The target is the regulatory protein RecX from Bacteroidota.

Target sequence: MAFKREPIHDLKQAGLVARKYCDYQERCHSEVLKRLRDMGLGQAACDSLLGELIIEGYLSESRFALAYASGKCRIKHWGPYKITHALRQKHVDEGCITEALKPLMDEAFPEALQALMTRRLARIPSSESSSERKNNVWKYANTYGYAGDDIARTWALLKGG

Starting binder sequence: MPELNAAFRIALERALARFRAAGDPEGFREAVMSNPDNSYRSFLFRGLSDEDIERVLDELEAE

Here is the predicted structure of the unmutated complex.
């Protein structure tokens, strides 16, 4: 059974659009696949063009994960668990996630957590008790994806300072 | 022996053509074999050893 090849013009155009899409910012595989599918390409064409782009270096899950984790940590003060969950929803490989978090562990995550907790403390009404203030800040930091041990350590620094 | 997905063989062929057109045919093999992205190899070459991948590249480059 013969099957119809896609027109060369359409694939060439899709390739140009996809390369510009990747040049604008780091992209994960799922983002580029969605872009290609939205252009009307069949499944096989999407897979082959994505593979071509990866080989040519236009996108990399590793580069994407590093940029995403760094940005969310430094700008939004997200913790490791929240970043991990978001990257999993984007179907990023676990190895890429692990490697993206590593460079943030010793300094960036602790600094982001301290900034997050300090900012929250400043906004709690003075009418709240010391116990209520601690619980408020703890719950807030936890929803940003920080572990209880890290929150406890940071709280001690803020109180001891 | 795991087989290369047909779509990904096409991806390799097109990437090689682009490296050749850019005057950098030697860069193709490095782009495939030395890519540090672990998910890249899982995506394109699931189940293939480095030896298997090199055989595919040898076939493509001989054409």

All structures here are computed models of the binder with its target, and all binding outcomes are predictions drawn from them, not measurements.

The first candidate makes the mutation A7->L in the binder's first helix, where the alanine rests against target S48. It is predicted to bind far worse than the starting design, which remains the incumbent. The modeled binder finds no reliable position on the target, so there are no new contacts to read. Probably the two helices lie too close here to admit a leucine.

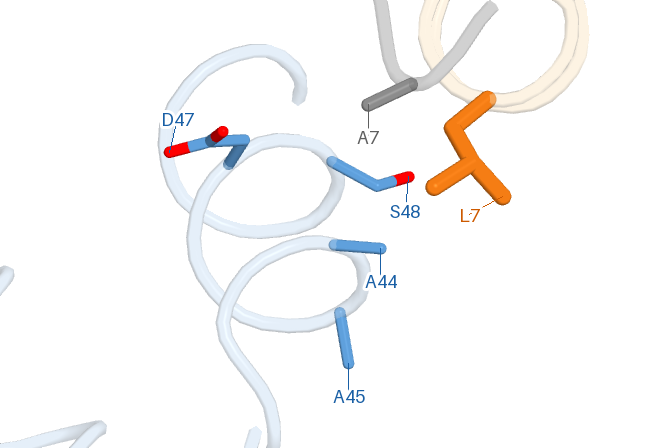
A7->L beside target A44, D47 and S48, with the old side chain in gray, the new one in orange and target residues in blue. Only one of the repeated predictions is pictured each time, with dashes for its possible hydrogen bonds; a bond that most other predictions lack is treated as absent in the text.

One turn along the same helix, A11->H replaces an alanine nestled among target S48, G51 and E52. Computed binding goes down sharply, and no dependable complex forms. A glycine such as target G51 leaves a shallow hollow on a helix surface, which likely has room for a methyl group but not for an imidazole ring.

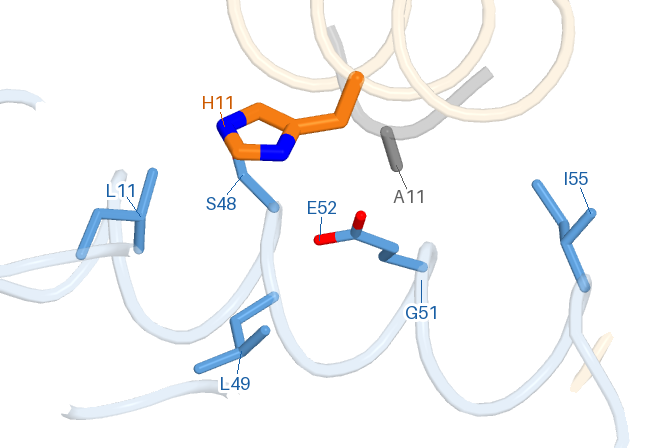
A11->H with target S48, G51, E52 and I55.

A7->R + A11->V + L12->K + Y40->F changes both of those alanines, along with binder L12, which touches target I55, and binder Y40 in the third helix, which touches target I54 and I55. The candidate scores far below the incumbent and cannot be placed with confidence. Crowding at the alanine sites and a charge beside target I55 are both plausible causes, but their effects cannot be separated.

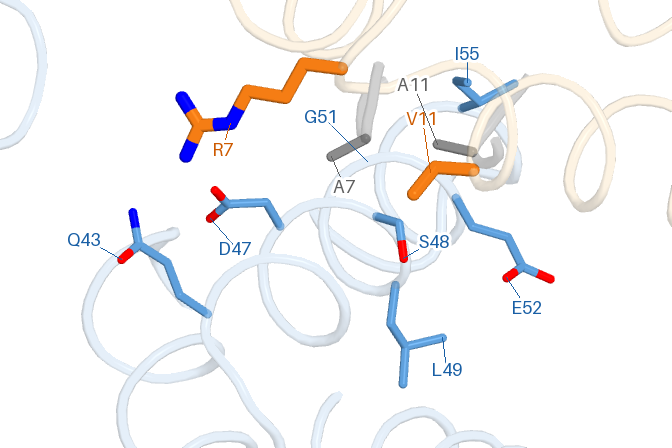
A11->V and A7->R, overlaid on the incumbent's pose, near target D47, S48, G51 and E52.

A15->Y puts an aromatic ring on the first helix where an alanine meets target I55. The predicted effect is negative. The tyrosine reaches target I55 and E56, and the gains elsewhere include a salt bridge from binder R14 to target E52. However, binder F8 leaves target D47, binder A11 leaves target S48, and binder D37 loses its hydrogen bond to the backbone of target E61. The ring seems to fit only by shifting the rest of the interface.

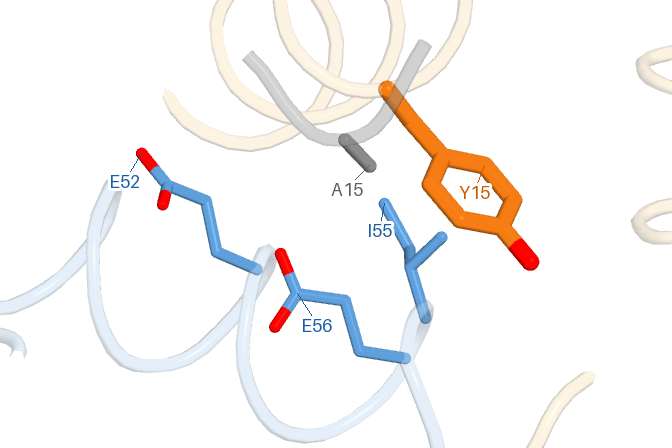
A15->Y with target E52, I55 and E56.

The next candidate is A11->G + R18->E + D37->E + F43->I. In the incumbent, A11 sits over target G51, and R18 forms a salt bridge with target E56 while lying near the like charge of target R19. Binder loop residue D37 contacts target E61 and S62, and binder F43 lies against target L50 and I54. The combination underperforms badly in silico, with no trustworthy binding mode. Glutamate at position 18 would trade repulsion from target R19 for repulsion from E56, and glycine may weaken the helix, though no single mutation can be blamed.

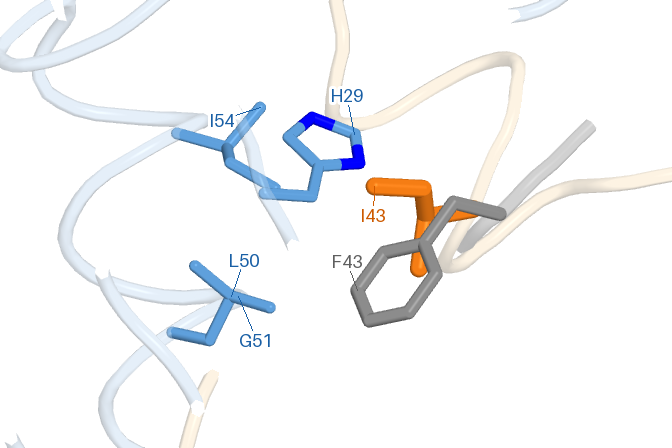
F43->I, overlaid on the incumbent's pose, with target H29, L50, G51 and I54.

In the second helix, V32->L lengthens a side chain that only grazes target I55. The predicted effect is strongly negative. The leucine does settle against target I55, and binder R18 gains a salt bridge to target E52, but binder Y40 comes away from both target I54 and I55. The space around I55 appears full already, so that enlarging one neighbor displaces another.

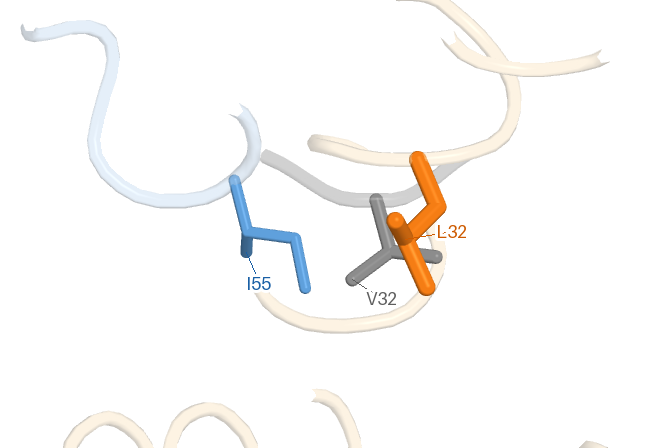
V32->L next to target I55.

F8->R + R14->Q + A15->S + F28->M alters the first two helices. Binder F8 lies on target D47, binder R14 hydrogen-bonds to target S48 and touches E52, and binder A15 and F28 both meet target I55. Computed binding falls steeply, and the binder's placement becomes uncertain. A more polar, less aromatic surrounding for target I55 may contribute, as may the changes at binder positions 8 and 14.

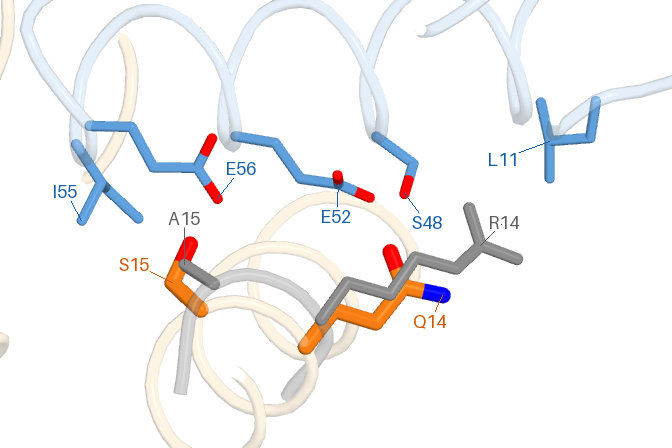
A15->S and R14->Q with target S48, E52, I55 and E56.

L44->M exchanges a third-helix leucine, in contact with target I55, for a longer, unbranched side chain. This candidate is predicted to bind better and becomes the incumbent. The methionine keeps target I55 and also reaches G51, while binder A7 gains a contact with target A44 and a backbone hydrogen bond to target S48. The flexible chain probably follows the hollow at the glycine, letting the first helix sit closer.

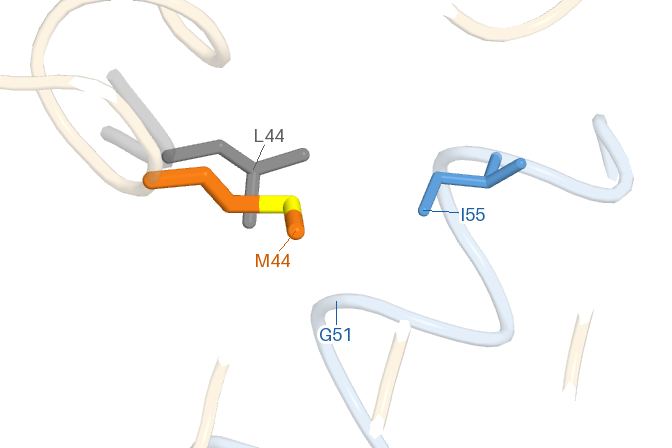
L44->M with target G51 and I55.

In the loop before the third helix, N38->L replaces an asparagine that hydrogen-bonds to target S62 through both backbone and side chain. It scores below the incumbent. The leucine lies on target I54 instead, while binder Y40 loses that residue, binder A31 loses target I55, and binder A7 loses its bond to target S48. Giving up a polar anchor and competing for an occupied hydrophobic patch could account for the drop.

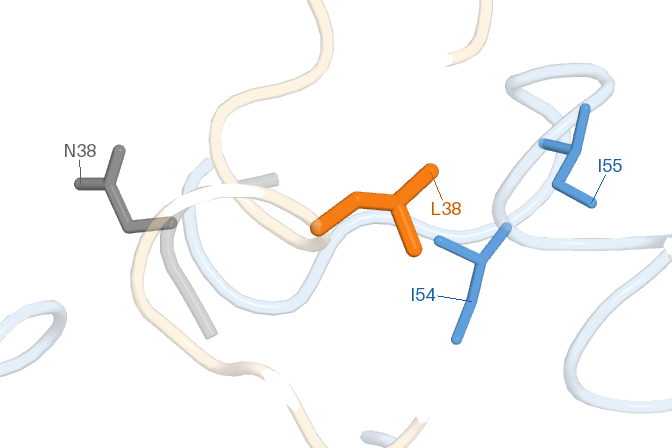
N38->L near target I54 and I55, with the earlier binder superimposed on the candidate's pose.

F28->I removes a second-helix ring that, in the incumbent, only brushes target I55. Computed binding goes down. The isoleucine makes the same marginal contact and nothing else changes at the interface, so the contacts do not explain the result. The phenylalanine may help hold the binder's own helices together.

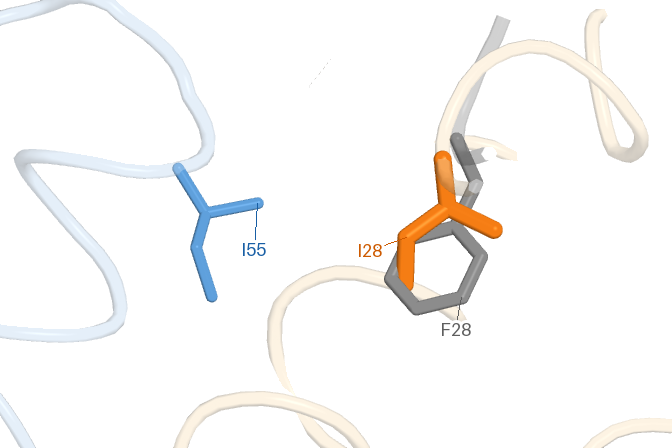
F28->I beside target I55.

A11->I + F19->I puts branched side chains at two first-helix positions, the alanine facing target S48, G51 and E52 and the phenylalanine touching target E56. The pair is predicted to bind much worse, and no convincing complex emerges. Excess bulk at position 11 would agree with the histidine result, although the loss of binder F19 may also matter.

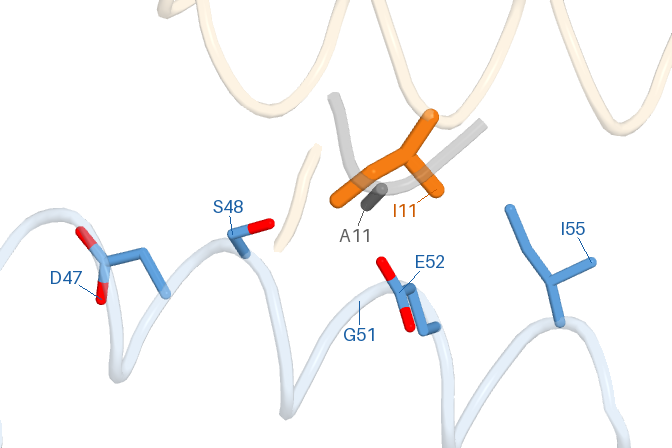
A11->I among target S48, G51, E52 and I55.

A11->G + A15->F + R18->E + F19->Y reworks the face of the first helix that runs along the target from S48 through I55 to E56. It underperforms the incumbent by a wide margin in silico and has no well-defined position on the target. Several earlier suspects recur together: a ring at position 15, a glycine within the helix, and an acid where the salt bridge to target E56 was.

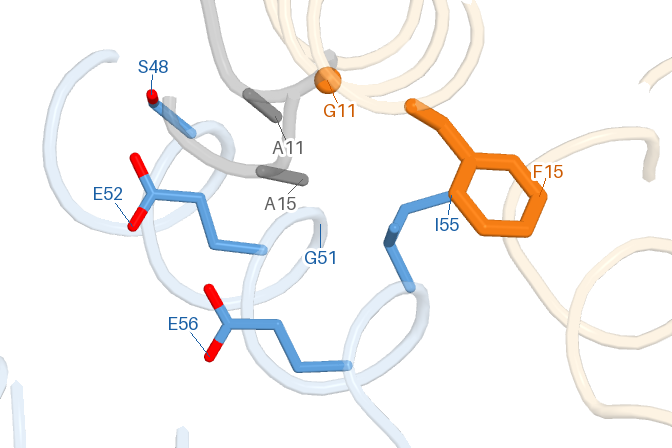
A11->G and A15->F with target S48, G51, E52, I55 and E56.

In A7->V + F8->I + A11->R + F19->Y, the outgoing alanines cover target A44, S48, G51 and E52, and the two phenylalanines touch target D47 and E56. The candidate scores below the incumbent. It docks differently, with binder positions 7, 8 and 11 making no lasting contact, while Y19 hydrogen-bonds to the backbone of target I54 and touches target G57. The larger residues likely push this end of the helix away, so the milder loss is no evidence that arginine fits the original site.

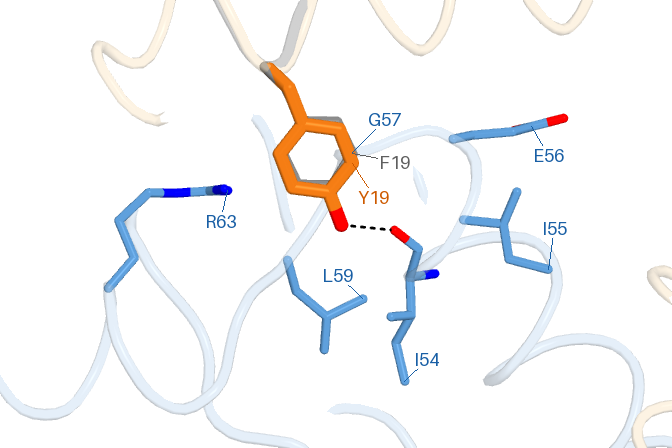
F19->Y near target I54, E56 and G57, with the earlier binder superimposed on the candidate's pose.

F8->Y + N38->L adds a hydroxyl to the ring lying on target D47 and again replaces the asparagine bonded to target S62. The predicted effect is positive, and both mutations join M44 in the incumbent. Binder Y8 stays on target D47, and this time L38 keeps the backbone hydrogen bond to target S62 and leans on target E99. Binder F43 picks up target H29, while M44 loses target I55. Since N38->L alone scores lower on the same background, the tyrosine appears to make the difference, perhaps by favoring a seating that suits the leucine. Its own contacts do not show how, and it is not tested alone.

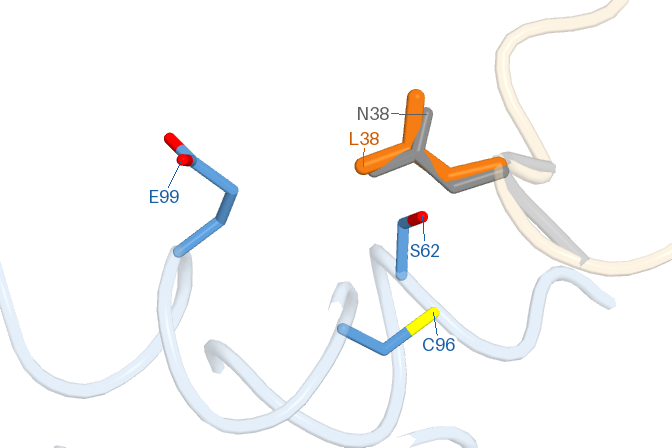
N38->L with target S62, C96 and E99.

Of the binder residues changed in E30->R + Y40->L + S42->P + L48->F, only Y40 has a steady partner, target I54. Computed binding goes up, and all four mutations are carried forward. Binder L40 still covers target I54, P42 just skims target D93, and R30 and F48 make no regular contact. Binder S39 moves from target D93 to a hydrogen bond with target E61, binder F43 shifts from target H29 to D47, and binder R18 no longer presses on target R19. A smaller residue at 40 and a proline early in the third helix may reseat that helix, but the credit belongs to the set.

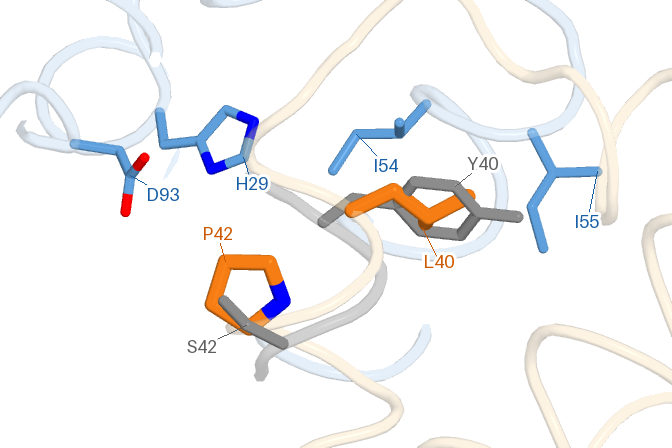
Y40->L and S42->P with target H29, I54, I55 and D93.

A7->R + Y8->R + N35->M + S39->Y involves two regions. Binder A7 and Y8 contact target A44, D47 and S48, while binder N35 hydrogen-bonds to the backbone of target I54 and binder S39 to target E61. The candidate scores far below the incumbent, with no credible docked arrangement. Any attraction between the arginines and target D47 is presumably outweighed by crowding at position 7, the loss of those hydrogen bonds, or both.

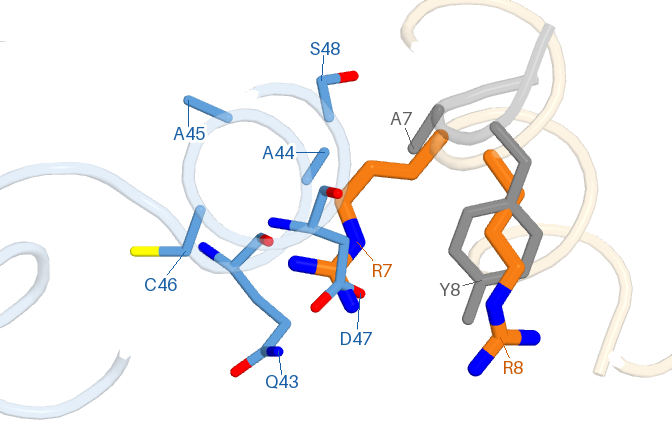
A7->R and Y8->R, overlaid on the incumbent's pose, near target A44, D47 and S48.

S39->P changes only the serine at the start of the third helix, which touches and hydrogen-bonds to target E61. It is predicted to bind far worse. The proline has no stable contact with the target. Binder P36 and A7 lose their backbone hydrogen bonds to target S62 and S48 respectively, and binder V32 leaves target I55, although binder I10 gains target S48. Proline has neither a hydroxyl nor an amide hydrogen to offer a carboxylate, and its rigid ring may also distort the adjoining loop.

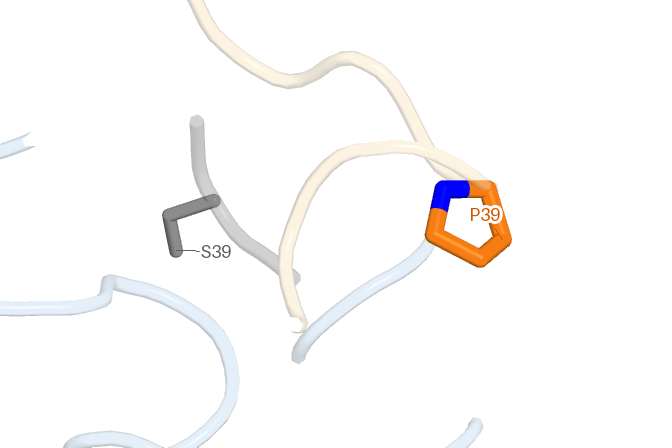
S39->P, with the earlier binder superimposed on the candidate's pose.

The best design overall is the incumbent carrying F8->Y + E30->R + N38->L + Y40->L + S42->P + L44->M + L48->F, which is predicted to bind far better than the starting design and has a confidently modeled interface.

Final binder sequence: MPELNAAYRIALERALARFRAAGDPEGFRRAVMSNPDLSLRPFMFRGFSDEDIERVLDELEAE

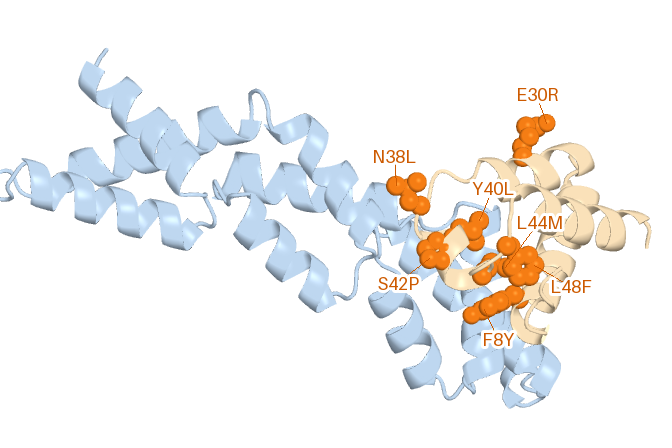
The whole final complex, with the target in pale blue, the binder in pale orange and side chains that differ from the start as orange spheres.

The predictions favor a binder that lies close along the target helix from A44 to E56, with small side chains on the facing surface. Alanine suits binder positions 7, 11 and 15: a larger residue introduced alone lowers computed binding at each, severely at 7 and 11. Along the edges, the best design has tyrosine at 8 against target D47, arginine at 14 against target E52, and arginine at 18 in a salt bridge with target E56, though these positions are only varied in combinations.

The hydrophobic center is target I54 and I55, and the models favor a snug fit there over added bulk. Binder L12, A15, F28, A31, V32 and M44 surround target I55, while binder L40 and F43 cover target I54. Flexible methionine at 44, which also reaches target G51, raises predicted binding on its own, whereas leucine at 32 and isoleucine at 28 lower it.

Binder residues 35 to 39 supply a polar anchor, with N35 bonding to the backbone of target I54, D37 to target H29 and the backbone of E61, the backbones of P36 and L38 to target S62, and S39 to target E61. Leucine at 38 is favored only in the company of tyrosine at 8, where its backbone bond survives. The predictions argue against proline at 39, against crowding target I55, and against enlarging the alanines that let the first helix approach the target.